# Substitutions in a nanobody designed against a Clostridium GNAT acetyltransferase

Target, an acetyltransferase (GNAT) domain-containing protein from Clostridium: MKNEFRLANKKDIDNILSIFFSAVENMKNLGINQWDELYPNEDVIRNDIENNKMYILTINDTPVATIVMNEEHDKEYNDLNWKYDFKEASGKVSIIHRVCVDPNIQGKGIGKKIVMLGEEELIKQGYCAIRLDAFSQNPFALKLYSCLNYLYVGDVQFRKGKFHCFEKKL

Starting binder, a 117-residue nanobody (VHH): QVQLVESGGGLVQAGDSLRLSCAASGRIDGTWVLGWFRQAPGKERERVASIAYISGKTDYADSVKGRFTISRDNAKRTLYLQMNTLKPEDTAVYYCAAFVSKSKEYWGQGTQVTVSS

Structure prediction before any mutation:
């Protein structure tokens, strides 16, 4: 059994789109309406891949989970009191987006694994902190970041509702 | 910021066709999704059709597949909804919408479509 954490590329696109489609349908069935056909749409996902911002976890060369790590955030982040404000030249902050696990393999700690692998990669790239938001009605995401010691900093309101914002020093 | 203005609504008979237009002011680019939504009296607003800005990929509600067509003219910054074989149950206020990310959405004021039997 071969596990790999790497940048997604063009050959992965169809498998990754399938993972997102399945995850959106699974969350709908659970009553978790954080994603829909409008976001994240195929253009968003292709853009993540083409700009080398999406990492994937593969099992036997098959993608099973995604994580997007960049420096992009919605303007609502600017209204929060982030605890790790790195104004110095040596400090930089990464934003995690679109953490997605193939629902056919959920319950095996894959979400925790890909976030931890992402944290290690960001440390290698010289990042000092991570920021992210999680849908207030998604208990799985909220438990995941709590278990990984992400600190709550406040809430933002997006189209689908209230999101809790978290930060972790690396 | 973006403003959206719908036009082309009106009263028609069942079986007729109607084309709605949505003029956009402001910049629309990137991974935006544009769409038409409708709301009948006493019902929740529902998606009718959407089109991704870059790929042009379309998606339709089951109730309108084969009858409605979404399209756009990027040079005119205009979104269209061609509605064929209209039914009384298509009666609603139709809204043009644009979605930029999970935080930004823009809506028009709506145009009434009434289909008499």
């Amino acid at each position: 059994m071969k596990n790999e954490f790497r940048l997604a590329n063009k050959k992965d696109i169809d498998n990754i789109l399938s993972i997102f489609f399945s995850a959106v349908e699974n969350m709908k069935n659970l009553g978790i309406n954080q994603w829909d056909e409008l976001y994240p749409n195929e253009d968003v996902i292709r853009n993540d891949i083409e700009n080398n911002k999406m990492y994937i976890l593969t099992i036997n060369d098959t993608p099973v989970a995604t994580i997007v790590m960049n420096e992009e955030h919605d303007k609502e982040y600017n209204d929060l009191n982030w605890k790790y404000d790195f104004k110095e030249a040596s400090g930089k902050v990464s934003i995690i987006h679109r953490v997605c696990v193939d629902p056919n393999i959920q319950g095996k700690g894959i979400g925790k694994k890909i976030v931890m692998l992402g944290e290690e990669e960001l440390i290698k790239q010289g990042y000092c902190a991570i920021r992210l938001d999680a849908f207030s009605q998604n208990p799985f995401a909220l438990k995941l970041y709590s278990c990984l010691n992400y600190l709550y900093v406040g809430d933002v309101q997006f189209r689908k509702g209230k999101f809790h914002c978290f930060e972790k020093k690396l | 910021q973006v403003q959206l203005v719908e036009s082309g609504g009106g009263l028609v008979q069942a079986g007729d066709s109607l084309r709605l237009s949505c003029a956009a002011s402001g910049r629309i680019d990137g991974t935006w999704v544009l769409g038409w939504f409708r709301q009948a009296p006493g019902k929740e607003r529902e998606r009718v059709a959407s089109i991704a800005y870059i790929s042009g990929k379309t998606d339709y509600a089951d109730s309108v597949k084969g009858r409605f067509t979404i399209s756009r003219d990027n040079a005119k910054r205009t979104l269209y909804l061609q509605m064929n074989t209209l039914k009384p149950e298509d009666t609603a206020v139709y809204y043009c919408a644009a979605f930029v990310s999970k935080s930004k959405e823009y809506w028009g004021q709506g145009t009434q479509v009434t289909v008499s039997s």

The site is largely acidic, with several exposed hydrophobic side chains. In the starting design, CDR1 and CDR2 of the binder meet target L38 and N41 to V44, while framework residue R47 forms a salt bridge with target E37. CDR3 reaches target L38, Y39, D74, D133, F158 and R159. Numbering is sequential along each chain and follows no antibody scheme.

All structures and binding effects are computed rather than measured, and may be mistaken.

## Candidate 1: S55A, F99I, S101A

Given S55A, F99I and S101A, predicted binding drops far below that of the starting design. Originally, binder S55 and S101 hydrogen-bond to target D43 and D74, respectively, and F99 rests on target L38 and R159. The substitutions remove both hydroxyls and the ring, but the variant cannot be placed reliably on the target, and no single cause can be identified.

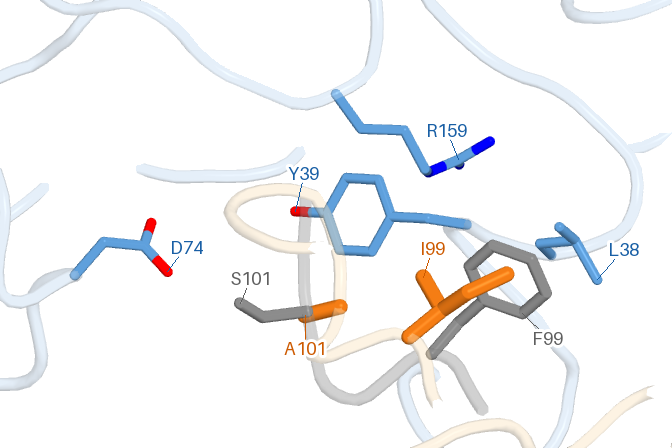
F99I and S101A near target L38, Y39, D74 and R159, with old side chains gray, new ones orange and target residues blue. Only one of the repeated predictions is pictured each time, with dashes for its possible hydrogen bonds; the text follows the consensus of the predictions, so the two can differ.

## Candidate 2: Y53R

With Y53R installed, the nanobody is predicted to be inferior to the starting design. Arginine, like tyrosine, only grazes target D43, so its charge earns no salt bridge. Binder W32 takes over from T31 against target D43 and V44, and binder K57 loses its salt bridge with target E42, a rearrangement that may explain the decline.

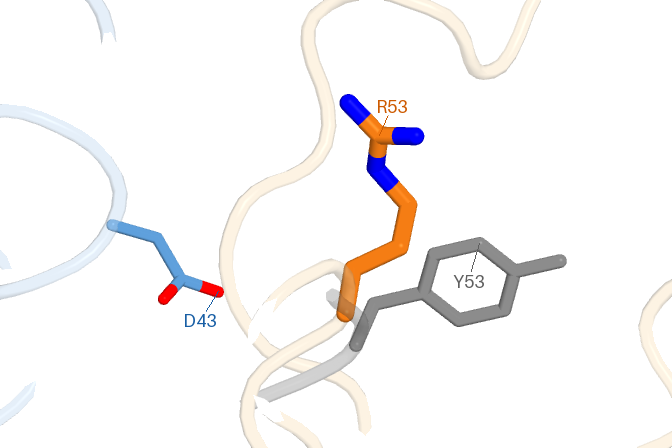
Y53R beside target D43.

## Candidate 3: Y53F

Y53F is predicted to leave the binder about as potent as the starting design, which is retained. Either ring makes only marginal contact with target D43, suggesting that the hydroxyl contributes little. New packing of binder K104 against target K75 brings no evident net benefit.

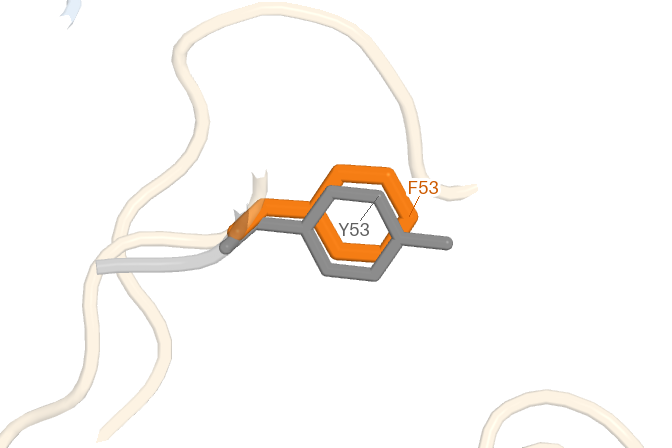
Y53F, with no target residue near enough to be drawn.

## Candidate 4: S101G

If S101G is tested, it is expected to come out ahead of the starting design, and it becomes the best design so far. The serine's hydrogen bond to target D74 disappears, and glycine merely brushes target Y39. These contacts do not explain the gain. Glycine may relieve crowding or permit a more favorable CDR3 backbone shape.

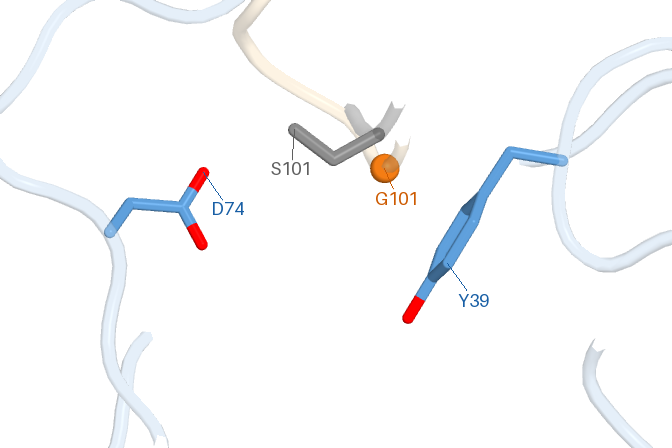
S101G near target Y39 and D74.

## Candidate 5: D29S, G101S, K104L

Given D29S, G101S and K104L, modelled binding falls below that of the best design so far. Binder position 29 has no lasting target contact in either form, and position 104 goes from none to a glancing approach to target K75. Serine 101 regains its hydrogen bond to target D74, yet this reversal of the preceding gain is the likeliest cause.

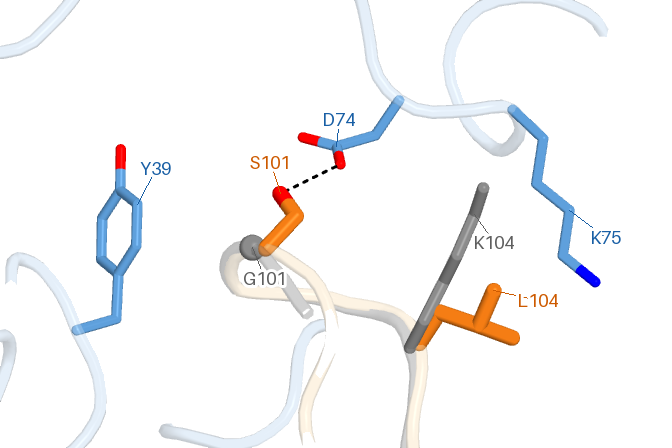
G101S and K104L with target Y39, D74 and K75.

## Candidate 6: T31I, V33A, Y53W

With T31I, V33A and Y53W in place, the binder is expected to prove inferior to the best design so far. Binder position 31 leaves target D43, V44 and N47, and alanine 33 scarcely reaches target L38 and N41, against which valine packs. New backbone hydrogen bonds from binder W53 to target D43 and binder W32 to target N41 apparently do not compensate.

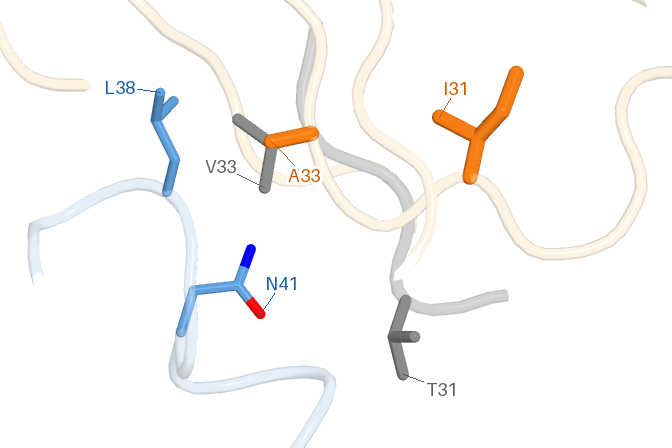
T31I and V33A near target L38 and N41, with the old binder superimposed on the new pose.

## Candidate 7: V33A

V33A alone is predicted to render the binder less potent than the best design so far. Shortening the side chain again loosens contact with target L38 and N41. CDR1 contacts also shift: binder T31 releases target D43, V44 and N47 as W32 engages target N41 and V44. In this background, valine may both cover L38 and help position the loop.

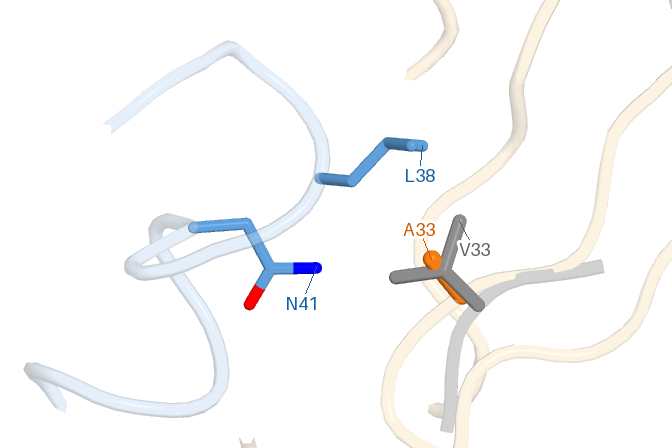
V33A beside target L38 and N41.

## Candidate 8: W32H, A52G, K102R

If tested together, W32H, A52G and K102R are predicted to finish ahead of the best design so far, and all are carried forward. Arginine 102 keeps the lysine's packing on target Y39 and F158, its salt bridge with D133 and its backbone pairing with R159. It adds a salt bridge with target D74, plausibly because the broad guanidinium group can span both carboxylates.

Whereas binder W32 has no persistent contact, H32 hydrogen-bonds to the backbone of target L38, makes a backbone hydrogen bond to N41 and lies against V44. Binder position 52 remains peripheral. Elsewhere, binder T31 loses its packing, while F37, Y53 and S103 gain contacts with target L38, D43 and E76, respectively. No substitution can be credited separately.

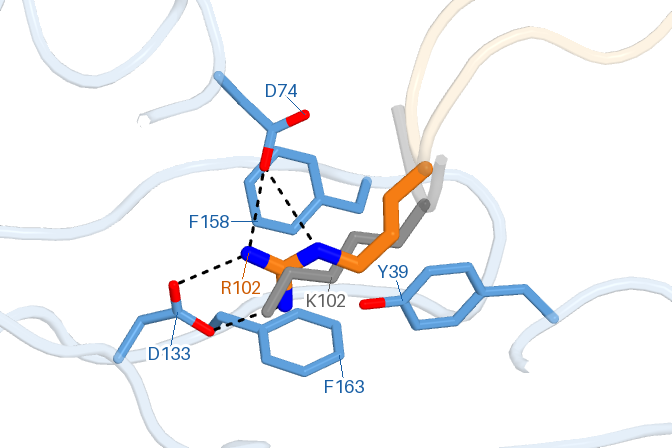
K102R among target Y39, D74, D133, F158 and F163.

## Candidate 9: I54Y, S55H, R102L

Given I54Y, S55H and R102L, computed binding drops steeply from the best design so far. No dependable binding geometry emerges. Leucine cannot reproduce the arginine's salt bridges with target D74 and D133, and rings at binder positions 54 and 55 may disrupt their hydrogen bonding to target D43.

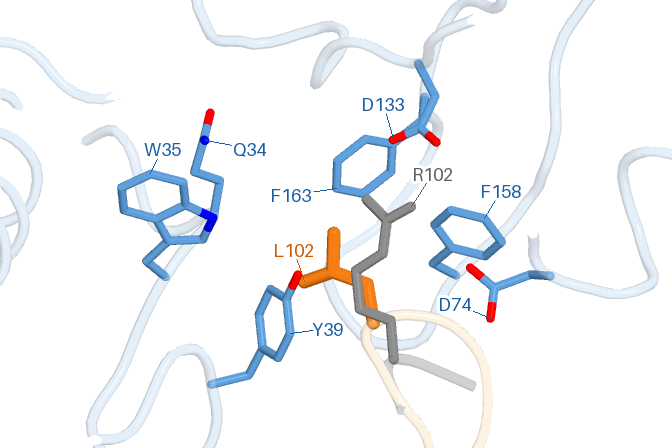
R102L with target residues including Y39, D74, D133, F158 and F163.

## Candidate 10: V33N, S50I, G101M

With V33N, S50I and G101M installed, the binder is predicted to be far inferior to the best design so far. Its placement is too uncertain to assign new contacts. Polar asparagine replaces a valine that packs on target L38, while larger side chains replace binder S50 and G101, which lightly touch target L38 and Y39. Lost hydrophobic contact and crowding are both plausible.

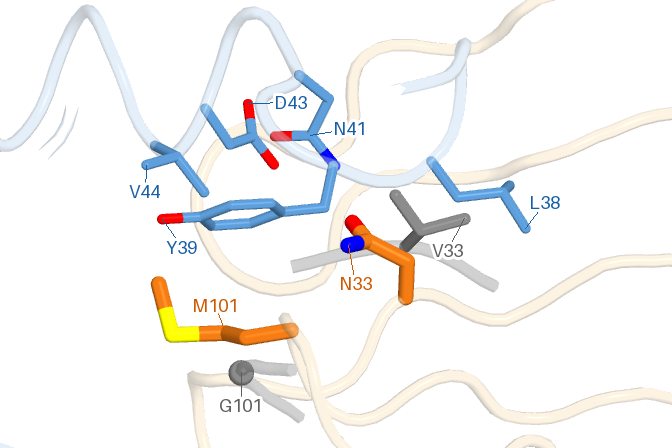
G101M and V33N near target L38, Y39, N41, D43 and V44.

## Candidate 11: G101S

G101S makes the modelled binder less potent than the best design so far. The hydrogen bond to target D74 returns, mirroring candidate 4 in a newer background. An added hydrogen bond need not be a net gain, since desolvation or backbone strain can cost more than it supplies.

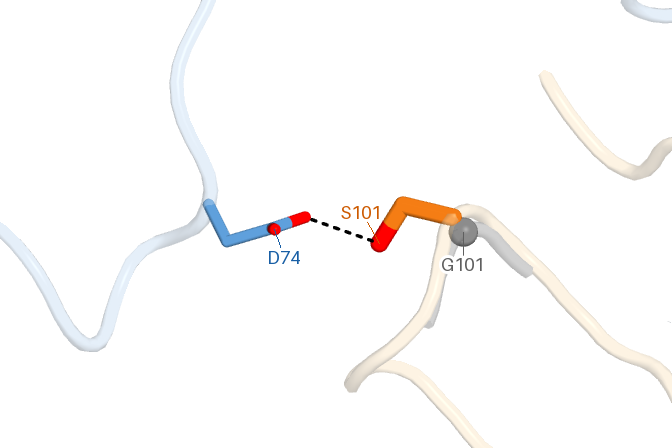
G101S beside target D74.

## Candidate 12: G52Y, Y53N, E105L

If G52Y, Y53N and E105L are tested, the variant is expected to fall far behind the best design so far. Binder Y52 gains packing on target N41 and D43, but position 53 loses its backbone hydrogen bond to D43, and position 105 leaves target R159. Binder H32 also loses its hold on target L38, N41 and V44, perhaps displaced by the new tyrosine.

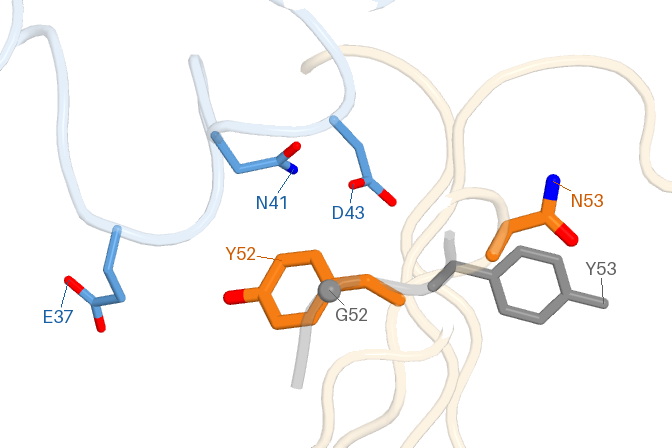
G52Y and Y53N with target E37, N41 and D43.

## Candidate 13: K104L

Given K104L, predicted binding rises above that of the best design so far, and the substitution is kept. Both side chains lie against target K75. Leucine presumably preserves contact with that lysine's aliphatic stem while removing repulsion between positive charges. This supports G101S as the liability in candidate 5.

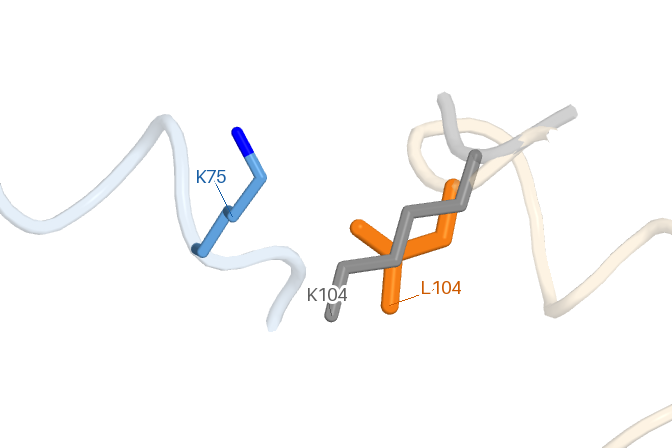
K104L beside target K75.

## Candidate 14: F99D

With F99D installed, the binder is expected to be greatly inferior to the best design so far. Phenylalanine covers target L38, whereas aspartate finds no stable partner. Binder H32 also loses its hydrogen bond to the L38 backbone, and binder L104 parts from target K75. A short carboxylate probably suits neither the hydrophobic patch nor its acidic surroundings.

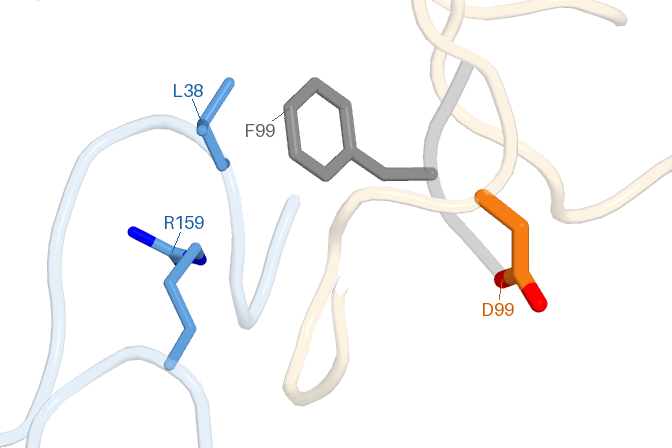
F99D near target L38 and R159.

## Candidate 15: V33A, K57R, T58A

V33A, K57R and T58A are predicted to render the binder more potent than the best design so far, and all are adopted. Alanine 33 largely gives up packing on target L38, arginine 57 maintains the salt bridge with target E42, and binder position 58 stays off the interface. The contacts offer no clear explanation. V33A alone is unfavorable in candidate 7, so either its companions outweigh it or the newer background, which includes H32, accommodates it.

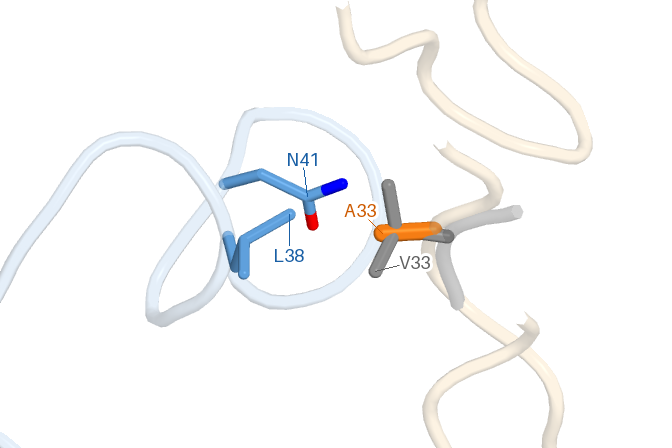
V33A with target L38 and N41.

## Candidate 16: Y53G, I54M, L104M

If tested, the variant with Y53G, I54M and L104M is predicted to trail the best design so far by a wide margin. Binder positions 53 and 54 lose their backbone hydrogen bonds to target D43, with M54 resting on target N47 instead. Binder M104 fails to hold target K75, and the H32 contacts vanish. Glycine may loosen CDR2, although its effect is not isolated.

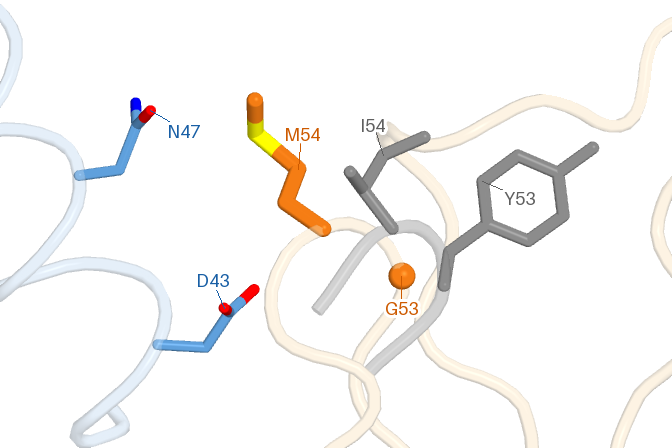
I54M and Y53G near target D43 and N47, with the old binder superimposed on the new pose.

## Candidate 17: G101P

Given G101P, modelled binding falls sharply relative to the best design so far. Where glycine only skims target Y39 and D74, proline packs on Y39 and gains a backbone hydrogen bond to target R159. However, binder H32 disengages from target L38, N41 and V44. The rigid ring may reshape CDR3 and shift the binder, improving local contact at the expense of CDR1.

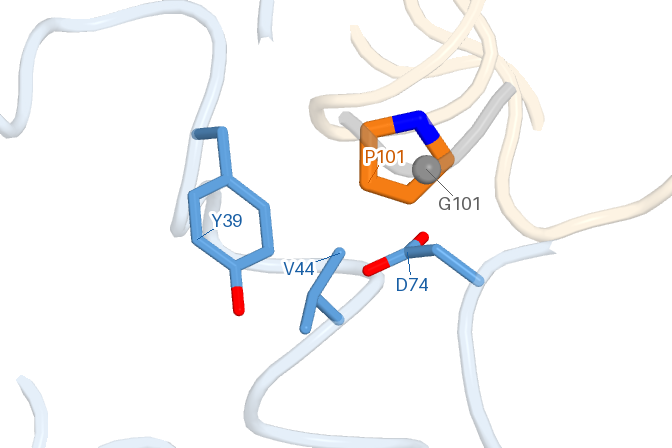
G101P with target Y39, V44 and D74.

## Candidate 18: S55R, R102Y, S103R

With S55R, R102Y and S103R installed, the binder is predicted to prove much weaker than the best design so far. Binder R103 takes over the salt bridges with target D74 and D133 but forfeits the serine's hydrogen bond to target E76. Binder Y102 turns toward target E72, H97 and R98, losing the backbone pairing with R159. Binder R55 forms a salt bridge with target D43 but sits close to the like-charged target R46. Salt bridges alone seem unable to replace the earlier geometry.

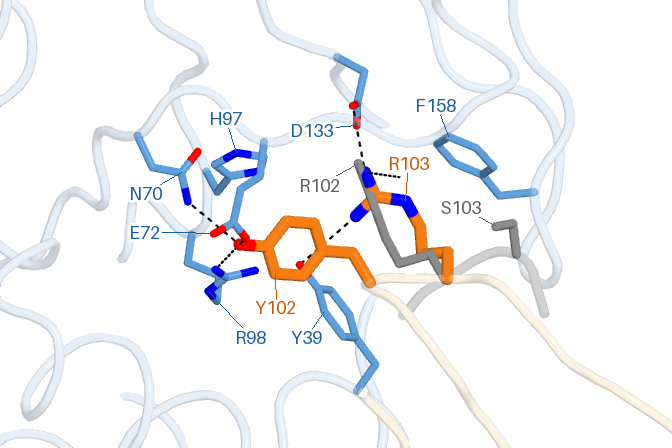
R102Y and S103R among target Y39, N70, E72, H97, R98, D133 and F158.

## The final design and what the target favors

The best design overall is candidate 15, which carries W32H, V33A, A52G, K57R, T58A, S101G, K102R and K104L. It is predicted to bind far better than the starting design, and its interface is modelled with confidence.

Final sequence: QVQLVESGGGLVQAGDSLRLSCAASGRIDGTHALGWFRQAPGKERERVASIGYISGRADYADSVKGRFTISRDNAKRTLYLQMNTLKPEDTAVYYCAAFVGRSLEYWGQGTQVTVSS

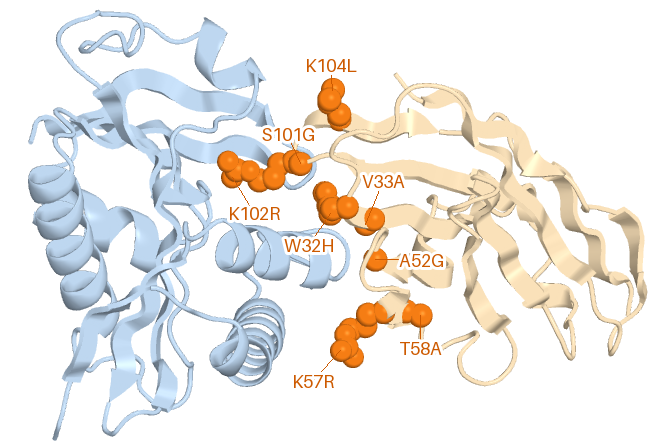
The final complex, with the target pale blue, the binder pale orange and side chains that differ from the start as orange spheres.

In CDR3, the predictions favor a long cationic side chain at position 102, where arginine lies against target Y39 and F158, bridges D74 and D133, and pairs with the R159 backbone. Single substitutions support phenylalanine at binder position 99 over target L38, glycine at 101, and leucine at 104 against target K75. Binder S103 adds a hydrogen bond to target E76.

Across the rest of the site, the favored design sets H32 against target L38, N41 and V44, keeps position 52 small, and holds target D43 through the backbone of binder residues 53 to 55 and the S55 hydroxyl. Tyrosine and phenylalanine appear comparable at 53. Binder R47 and R57 complement target E37 and E42. Much of this evidence comes from combined substitutions or contacts alone and is less certain.

The predictions disfavor aspartate at 99, serine or proline at 101, arginine at 53, and changes that dislodge H32 or pull CDR2 from target D43. Although the site is acidic, positive charge appears useful only where it reaches a carboxylate without disturbing the loops or approaching target K75 or R46.